Minibinder design against a Streptomyces response regulator

The target is a response regulator transcription factor from Streptomyces, and the sequence used here may cover just one of its domains. The binding site is mostly helical, and presents arginines and histidines among smaller threonine, serine and alanine side chains.

Target sequence: MRAGGSKTEQRDSLDGASPPGLKMLTEREREVLLLLADGPDNRTLARDLGIAERTVRAHLASINHKLGVQSRLQAGLLAVRHRMELSPE

Starting design, an 88-residue minibinder: MSLPEGEILSKEEIKEELLKIFRKNKEATKRALEIIKKIEDEDIAAGLVMTAVNHMKPSAFADYLMEQAVENFTAEEMLKMMEEALNQ

Folding the sequences together gives this model.
């Protein structure tokens, strides 16, 4: 009954399925994304990661690009949705 | 050549490693340069350089390198390294 999966992917929306870019995140980017699920500001992220705030902003931009999202809010929502998949253990 | 695990890289060592990556991946470097040089936002541009390097050399080393690079160079400076790599 159900038609096979459509191949036209929409990278700019938050679907229930894992975005393909989630697998393209480096280990560091997964760590950053997991922290985003808790809603921290950039100063808190920088402190927790031991890096400069400008480096946090660069990571967020890279993550947003790989995930096909345009804001840290959208990235954070994906982090909440996929928390188990992102967690190292 | 070989990078110390988890140690601080000098500004010169960071540039040298980036140039090696860019030179080994000239097609990807050229495409990244064309896209990123249009970006006015420094944070977005730096993040896209980070993405490009991770694509060219997907490794924990590249992660470490790019955190150091972003702390030491602006996106504009890294784009100039891309231009330099394409001219050699």
């Amino acid at each position: 009954m159900r038609a096979g999966g459509s191949k036209t992917e929409q990278r700019d929306s938050l679907d229930g399925a894992s975005p393909p870019g989630l697998k393209m995140l480096t280990e560091r980017e997964r760590e950053v994304l997991l922290l985003l699920a808790d809603g921290p500001d950039n100063r808190t992220l920088a402190r927790d990661l031991g890096i400069a705030e400008r480096t946090v902003r660069a990571h967020l931009a890279s993550i947003n690009h790989k995930l096909g999202v345009q804001s840290r809010l959208q990235a954070g929502l994906l982090a909440v949705r996929h928390r188990m998949e992102l967690s190292p253990e | 050549m070989s990078l110390p695990e988890g140690e601080i890289l000098s500004k010169e060592e960071i540039k040298e490693e980036l140039l090696k990556i860019f030179r080994k991946n000239k097609e990807a470097t050229k495409r990244a340069l064309e896209i990123i040089k249009k970006i006015e936002d420094e944070d977005i541009a730096a993040g896209l350089v980070m993405t490009a390097v991770n694509h060219m050399k997907p490794s924990a080393f590249a992660d470490y390198l790019m955190e150091q690079a972003v702390e030491n160079f602006t996106a504009e400076e890294m784009l100039k390294m891309m231009e330099e790599a394409l001219n050699q």

The binder meets the target mainly through its third and fourth helices. Helix 3 faces the target stretch from Arg54 to His65, while helix 4 runs from target Thr26 and Arg28 across to Ala52, Arg54 and Thr55. All structures and outcomes here are computed predictions, with no experimental check. Each step makes one change to the binder and is compared with the working design, meaning the best design up to that point.

Step 1. Ile44Glu, in helix 3, leaves predicted binding about the same. The isoleucine only grazes target Ala61, and the glutamate does likewise. With so little contact, the position seems able to take either a hydrophobic or a charged side chain. The working design keeps Ile44.

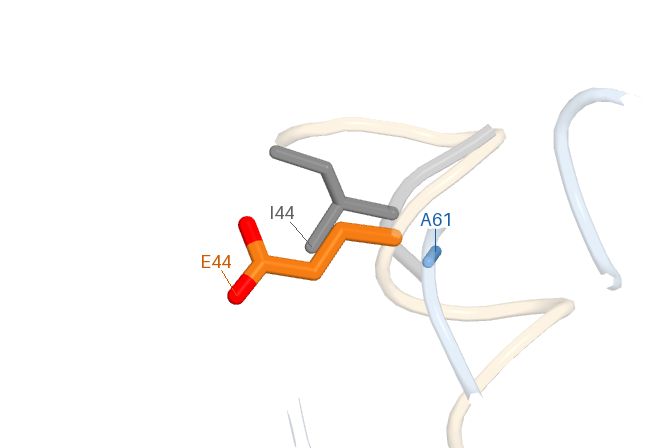
Ile44Glu beside target Ala61, with the old side chain in gray, the new one in orange and the target residue in blue. Here and below, any dashes link polar atoms that lie close in one sampled model; the discussion ignores those that don't recur across predictions.

Step 2. Met78Leu, in helix 5, makes no appreciable difference to the calculation. One hydrophobic side chain replaces another of similar size, and neither keeps up a contact with the target. The change is not adopted.

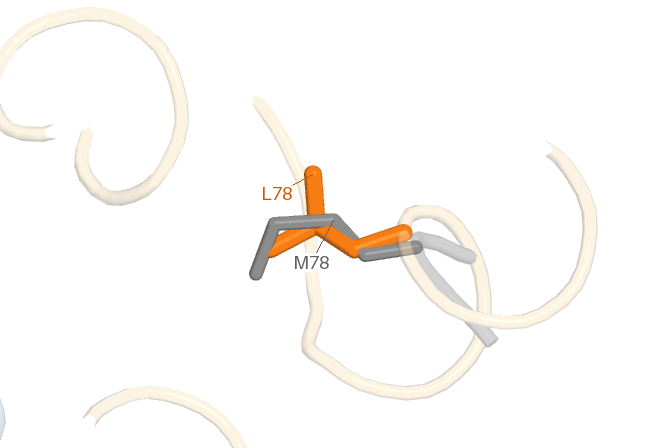
Met78Leu, with no target residue near enough to be shown.

Step 3. With Glu42Phe, in helix 3, the binder is predicted to bind more weakly. Glu42 forms a salt bridge with target Arg54, whereas the phenylalanine finds no lasting contact. An aromatic ring can stack against an arginine, but this one does not, so the likely cost is a charge pair lost with nothing in return. Glu42 stays.

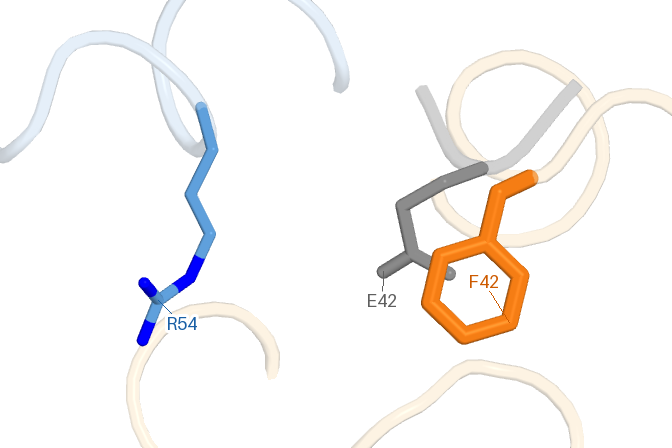
Glu42Phe and target Arg54.

Step 4. Lys57Asp, in the loop between helices 3 and 4, is favored by the calculation. Neither side chain has a persistent contact with the target, although binder Glu67 shifts its packing from target Thr55 to target Ile51. Replacing a positive charge with a negative one may suit this arginine-rich site, or the aspartate may settle the loop, but the contacts establish neither explanation. Asp57 enters the working design.

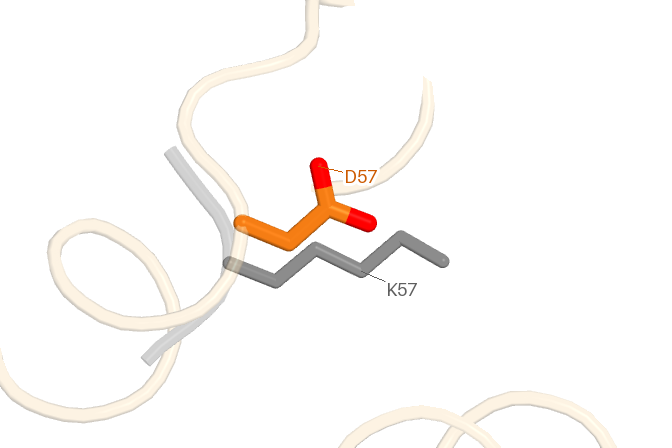
Lys57Asp, with no target residue within drawing distance.

Step 5. Glu67Phe, in helix 4, makes predicted binding far weaker. Glu67 forms a salt bridge with target Arg28, hydrogen bonds to target His59 and rests against target Ile51. With phenylalanine there, the binder cannot be placed on the target with confidence, so no new contacts can be described. A bulky, uncharged ring cannot reproduce the carboxylate's polar interactions, which probably help to fix helix 4 in place. The working design retains Glu67.

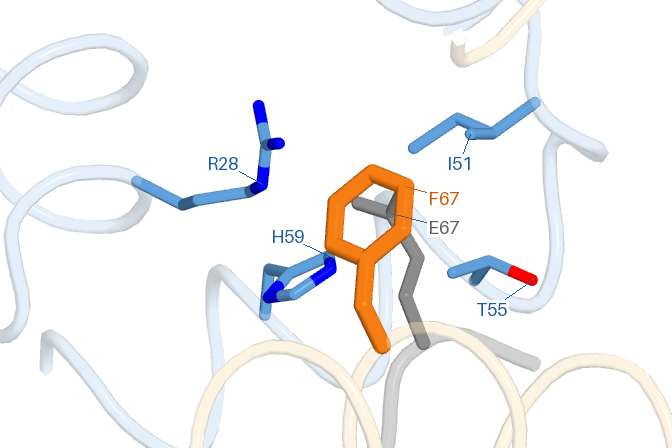
Glu67Phe among target Arg28, Ile51, Thr55 and His59.

Step 6. Ala46Tyr, in helix 3, is strongly disfavored. The tyrosine, like the alanine, only brushes target Ala58, but contacts along helix 4 rearrange. Binder Asp63 loses its hydrogen bond to target Thr26, binder Glu67 moves its packing from target Ile51 to Arg28, and binder Val70 moves from target Ala58 to Arg54. The large ring appears to disturb the fit of the helices while adding no useful contact of its own. Ala46 is kept.

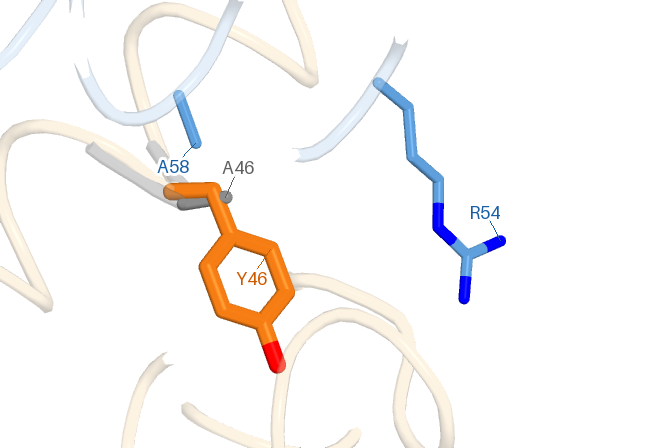
Ala46Tyr near target Arg54 and Ala58.

Step 7. Met78Leu is tried again, now on the design carrying Asp57, and predicted binding is stronger. Position 78 still has no sustained contact with the target, and the only difference at the interface is that binder Val70 stops resting on target Ala58. The contacts do not explain the gain. Since the same change is neutral in step 2, its effect may depend on the rest of the sequence, or may partly reflect variation between predictions. Leu78 joins Asp57 in the working design.

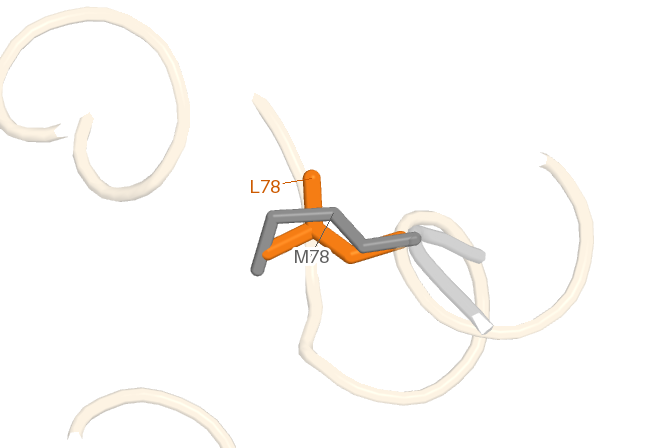
Met78Leu in close-up, with no target residue close enough to appear.

Step 8. Pro4Arg, in the loop near the binder's N terminus, is neither favored nor disfavored. Proline and arginine differ greatly in flexibility and charge, but neither engages the target from here, which probably accounts for the indifference. Pro4 remains.

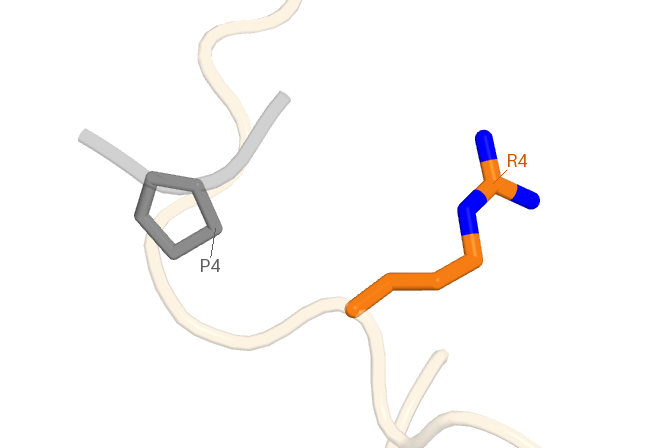
Pro4Arg, with the old binder laid onto the new pose and no target residue near enough to draw.

Step 9. After Thr74Val, in the loop between helices 4 and 5, the binder is predicted to bind much more weakly. Neither residue holds a contact with the target, so the interface offers no direct explanation. Valine has nearly the shape of threonine but lacks its hydroxyl. A threonine just ahead of a helix often caps it through that group, and losing such a bond within the binder is one possible cause. The working design keeps Thr74.

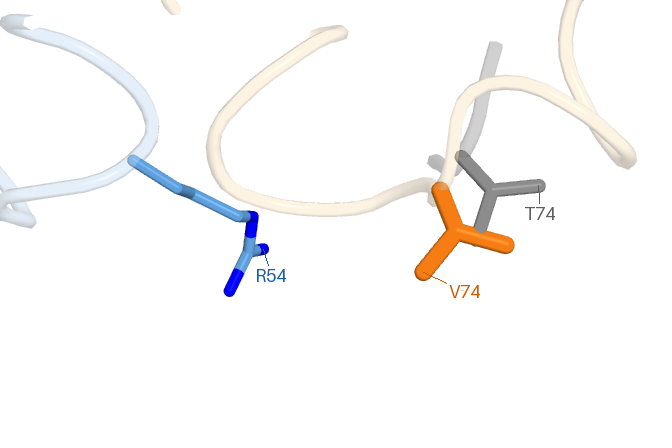
Thr74Val, shown with target Arg54.

Step 10. Asp43Gly, in helix 3, weakens predicted binding. The aspartate lies against target Arg57 and forms a salt bridge with it, while glycine makes only glancing contact with target Arg57, Ala58 and Ala61. The missing charge pair is the simplest explanation, and glycine's tendency to loosen a helix may add to it. The change is dropped.

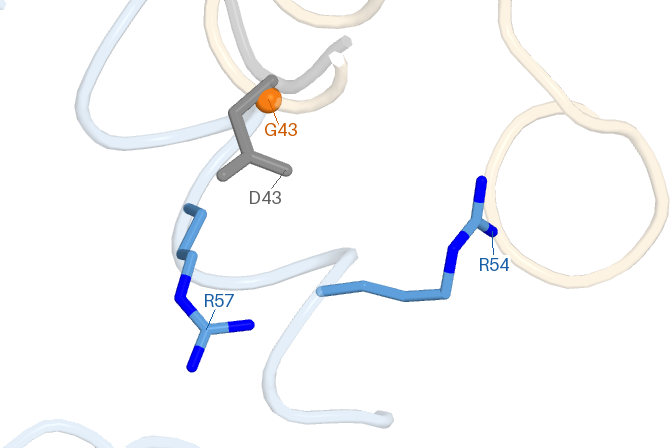
Asp43Gly with target Arg54 and Arg57.

Step 11. The calculation strongly disfavors Glu71Leu, in helix 4. Glu71 sits against target Ile51 and Thr55, and hydrogen bonds both to Thr55 and to the backbone of target Ala52. The leucine variant has no reliable predicted placement on the target. Leucine offers hydrophobic surface, but its side chain cannot accept hydrogen bonds, which suggests that the glutamate's polar tip is what matters here. Glu71 stays.

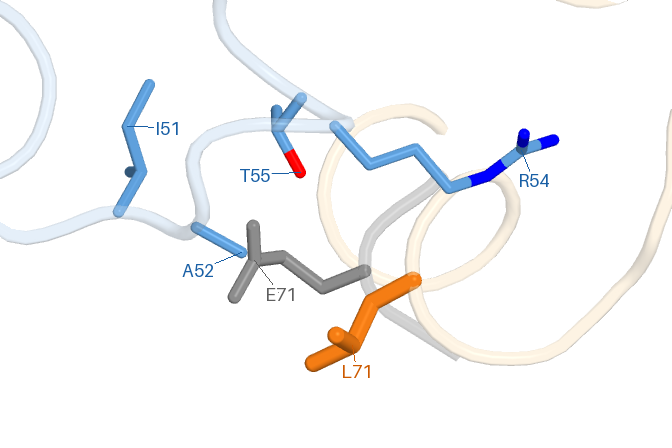
Glu71Leu facing target Ile51, Ala52, Arg54 and Thr55.

Step 12. Glu71Ile, at the same position, also gives far weaker predicted binding. Again the bound arrangement is too uncertain for contacts to be read. Isoleucine branches differently from leucine, but is equally unable to replace the hydrogen bonds to target Ala52 and Thr55. The shared outcome points to loss of the carboxylate more than to any particular shape, and the working design is unchanged.

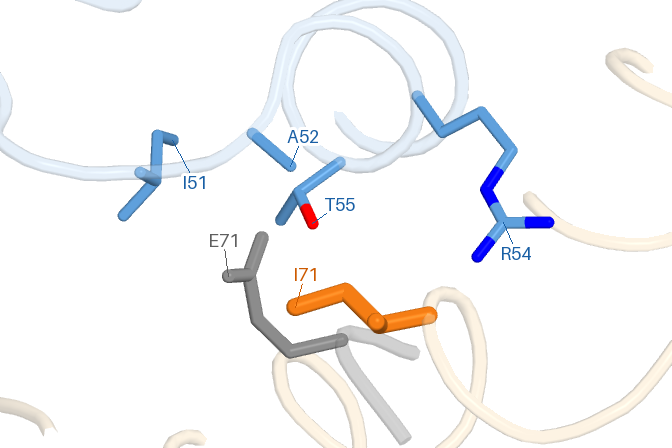
Glu71Ile alongside target Ile51, Ala52, Arg54 and Thr55.

Step 13. Val70Leu, in helix 4, is disfavored. Both residues hydrogen bond through their backbone to target Arg54 and lie against target Thr55, and the longer leucine also reaches target Ala58. However, binder Met50 loses its packing against that alanine, and binder Glu67 loses its packing against target His59. The extra bulk seems to gain its contact at the expense of other residues, and Val70 is retained.

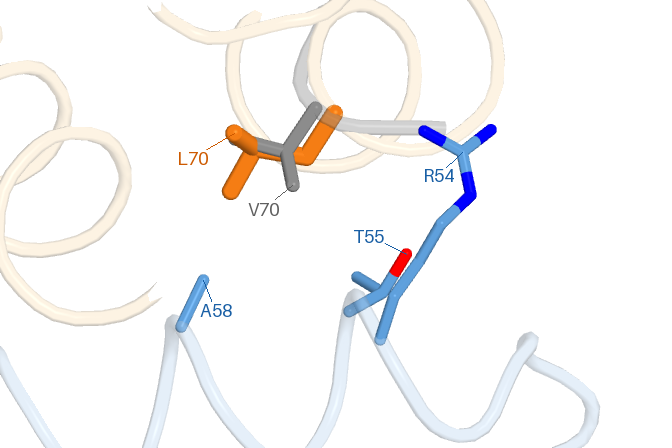
Val70Leu next to target Arg54, Thr55 and Ala58.

Step 14. With Asp63Glu, in helix 4, predicted binding is much weaker. Both side chains touch target Thr26 and hydrogen bond to it, but the aspartate also bonds to the backbone of target Arg28, a residue the glutamate merely leans on. Elsewhere, binder Thr51 comes away from target His65, and binder Glu67 shifts from target Ile51 to Thr55. As the charge is unchanged, the added methylene probably puts the carboxylate out of position for the backbone bond. Asp63 stays.

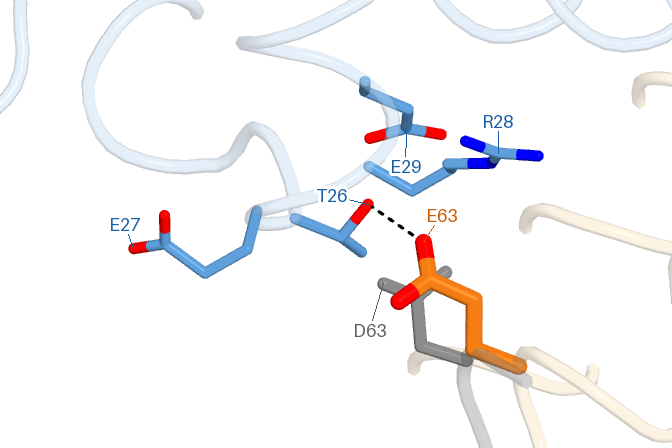
Asp63Glu with target Thr26, Glu27, Arg28 and Glu29.

Step 15. Thr51Ile, in helix 3, is predicted to bind about as well as the working design. The threonine hydrogen bonds to target Ser62 and rests against target His65 and Lys66. Isoleucine gives up the hydrogen bond but lies against the same residues, so added nonpolar contact may roughly offset the loss. The change is not carried forward.

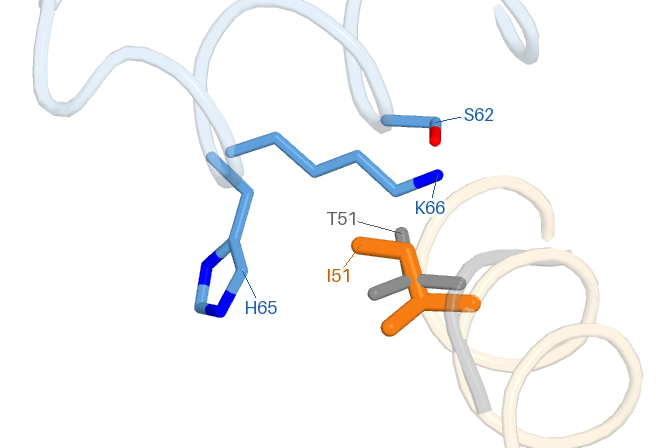
Thr51Ile opposite target Ser62, His65 and Lys66.

Step 16. With Thr51Val, the binder is predicted to bind more tightly. Like isoleucine, valine replaces the hydrogen bond to target Ser62 with simple packing and stays against target His65 and Lys66. The contacts do not distinguish the two variants. One plausible reading is that a nonpolar group suits this spot best at threonine's size, with isoleucine's extra carbon cancelling the benefit. Val51 is taken into the working design.

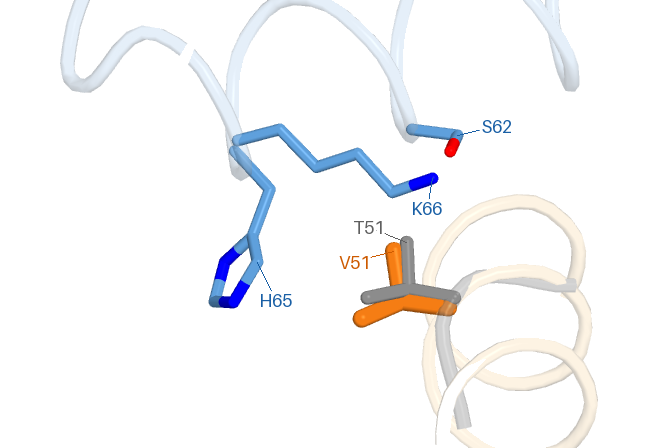
Thr51Val beside target Ser62, His65 and Lys66.

The best design overall carries Lys57Asp, Met78Leu and Thr51Val. It is predicted to bind far more tightly than the starting design, and its interface is modelled with confidence.

Final sequence: MSLPEGEILSKEEIKEELLKIFRKNKEATKRALEIIKKIEDEDIAAGLVMVAVNHMDPSAFADYLMEQAVENFTAEELLKMMEEALNQ

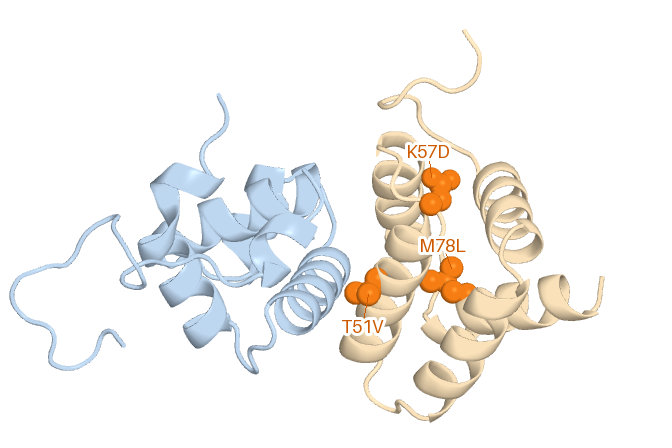
The whole final complex, with the target in pale blue, the binder in pale orange and the side chains that differ from the start as orange spheres.

Against this target, the predictions favor a binder with precisely placed acidic side chains. On helix 4, Asp63 hydrogen bonds to target Thr26, Glu67 pairs with target Arg28 and His59, and Glu71 bonds to target Thr55 and the Ala52 backbone. Hydrophobic replacements at binder positions 67 and 71 are strongly disfavored, as is lengthening Asp63 to glutamate. On helix 3, the calculation prefers to keep Asp43, which pairs with target Arg57, and Glu42, which pairs with target Arg54 in the starting model.

The nonpolar contacts come from binder Leu48 against target His65, Met50 against target Ala58 and His59, Val51 against target Ser62, His65 and Lys66, and Val70 against target Thr55. Leu48 and Met50 are not varied, but elsewhere the predictions favor compact residues: valine over isoleucine at binder position 51, valine over leucine at 70, and alanine over tyrosine at 46. Away from direct contact, they favor aspartate at 57, leucine at 78 alongside it, and keeping threonine at 74. The main things they advise against are removing or moving the interface carboxylates and adding bulk near target Ala58.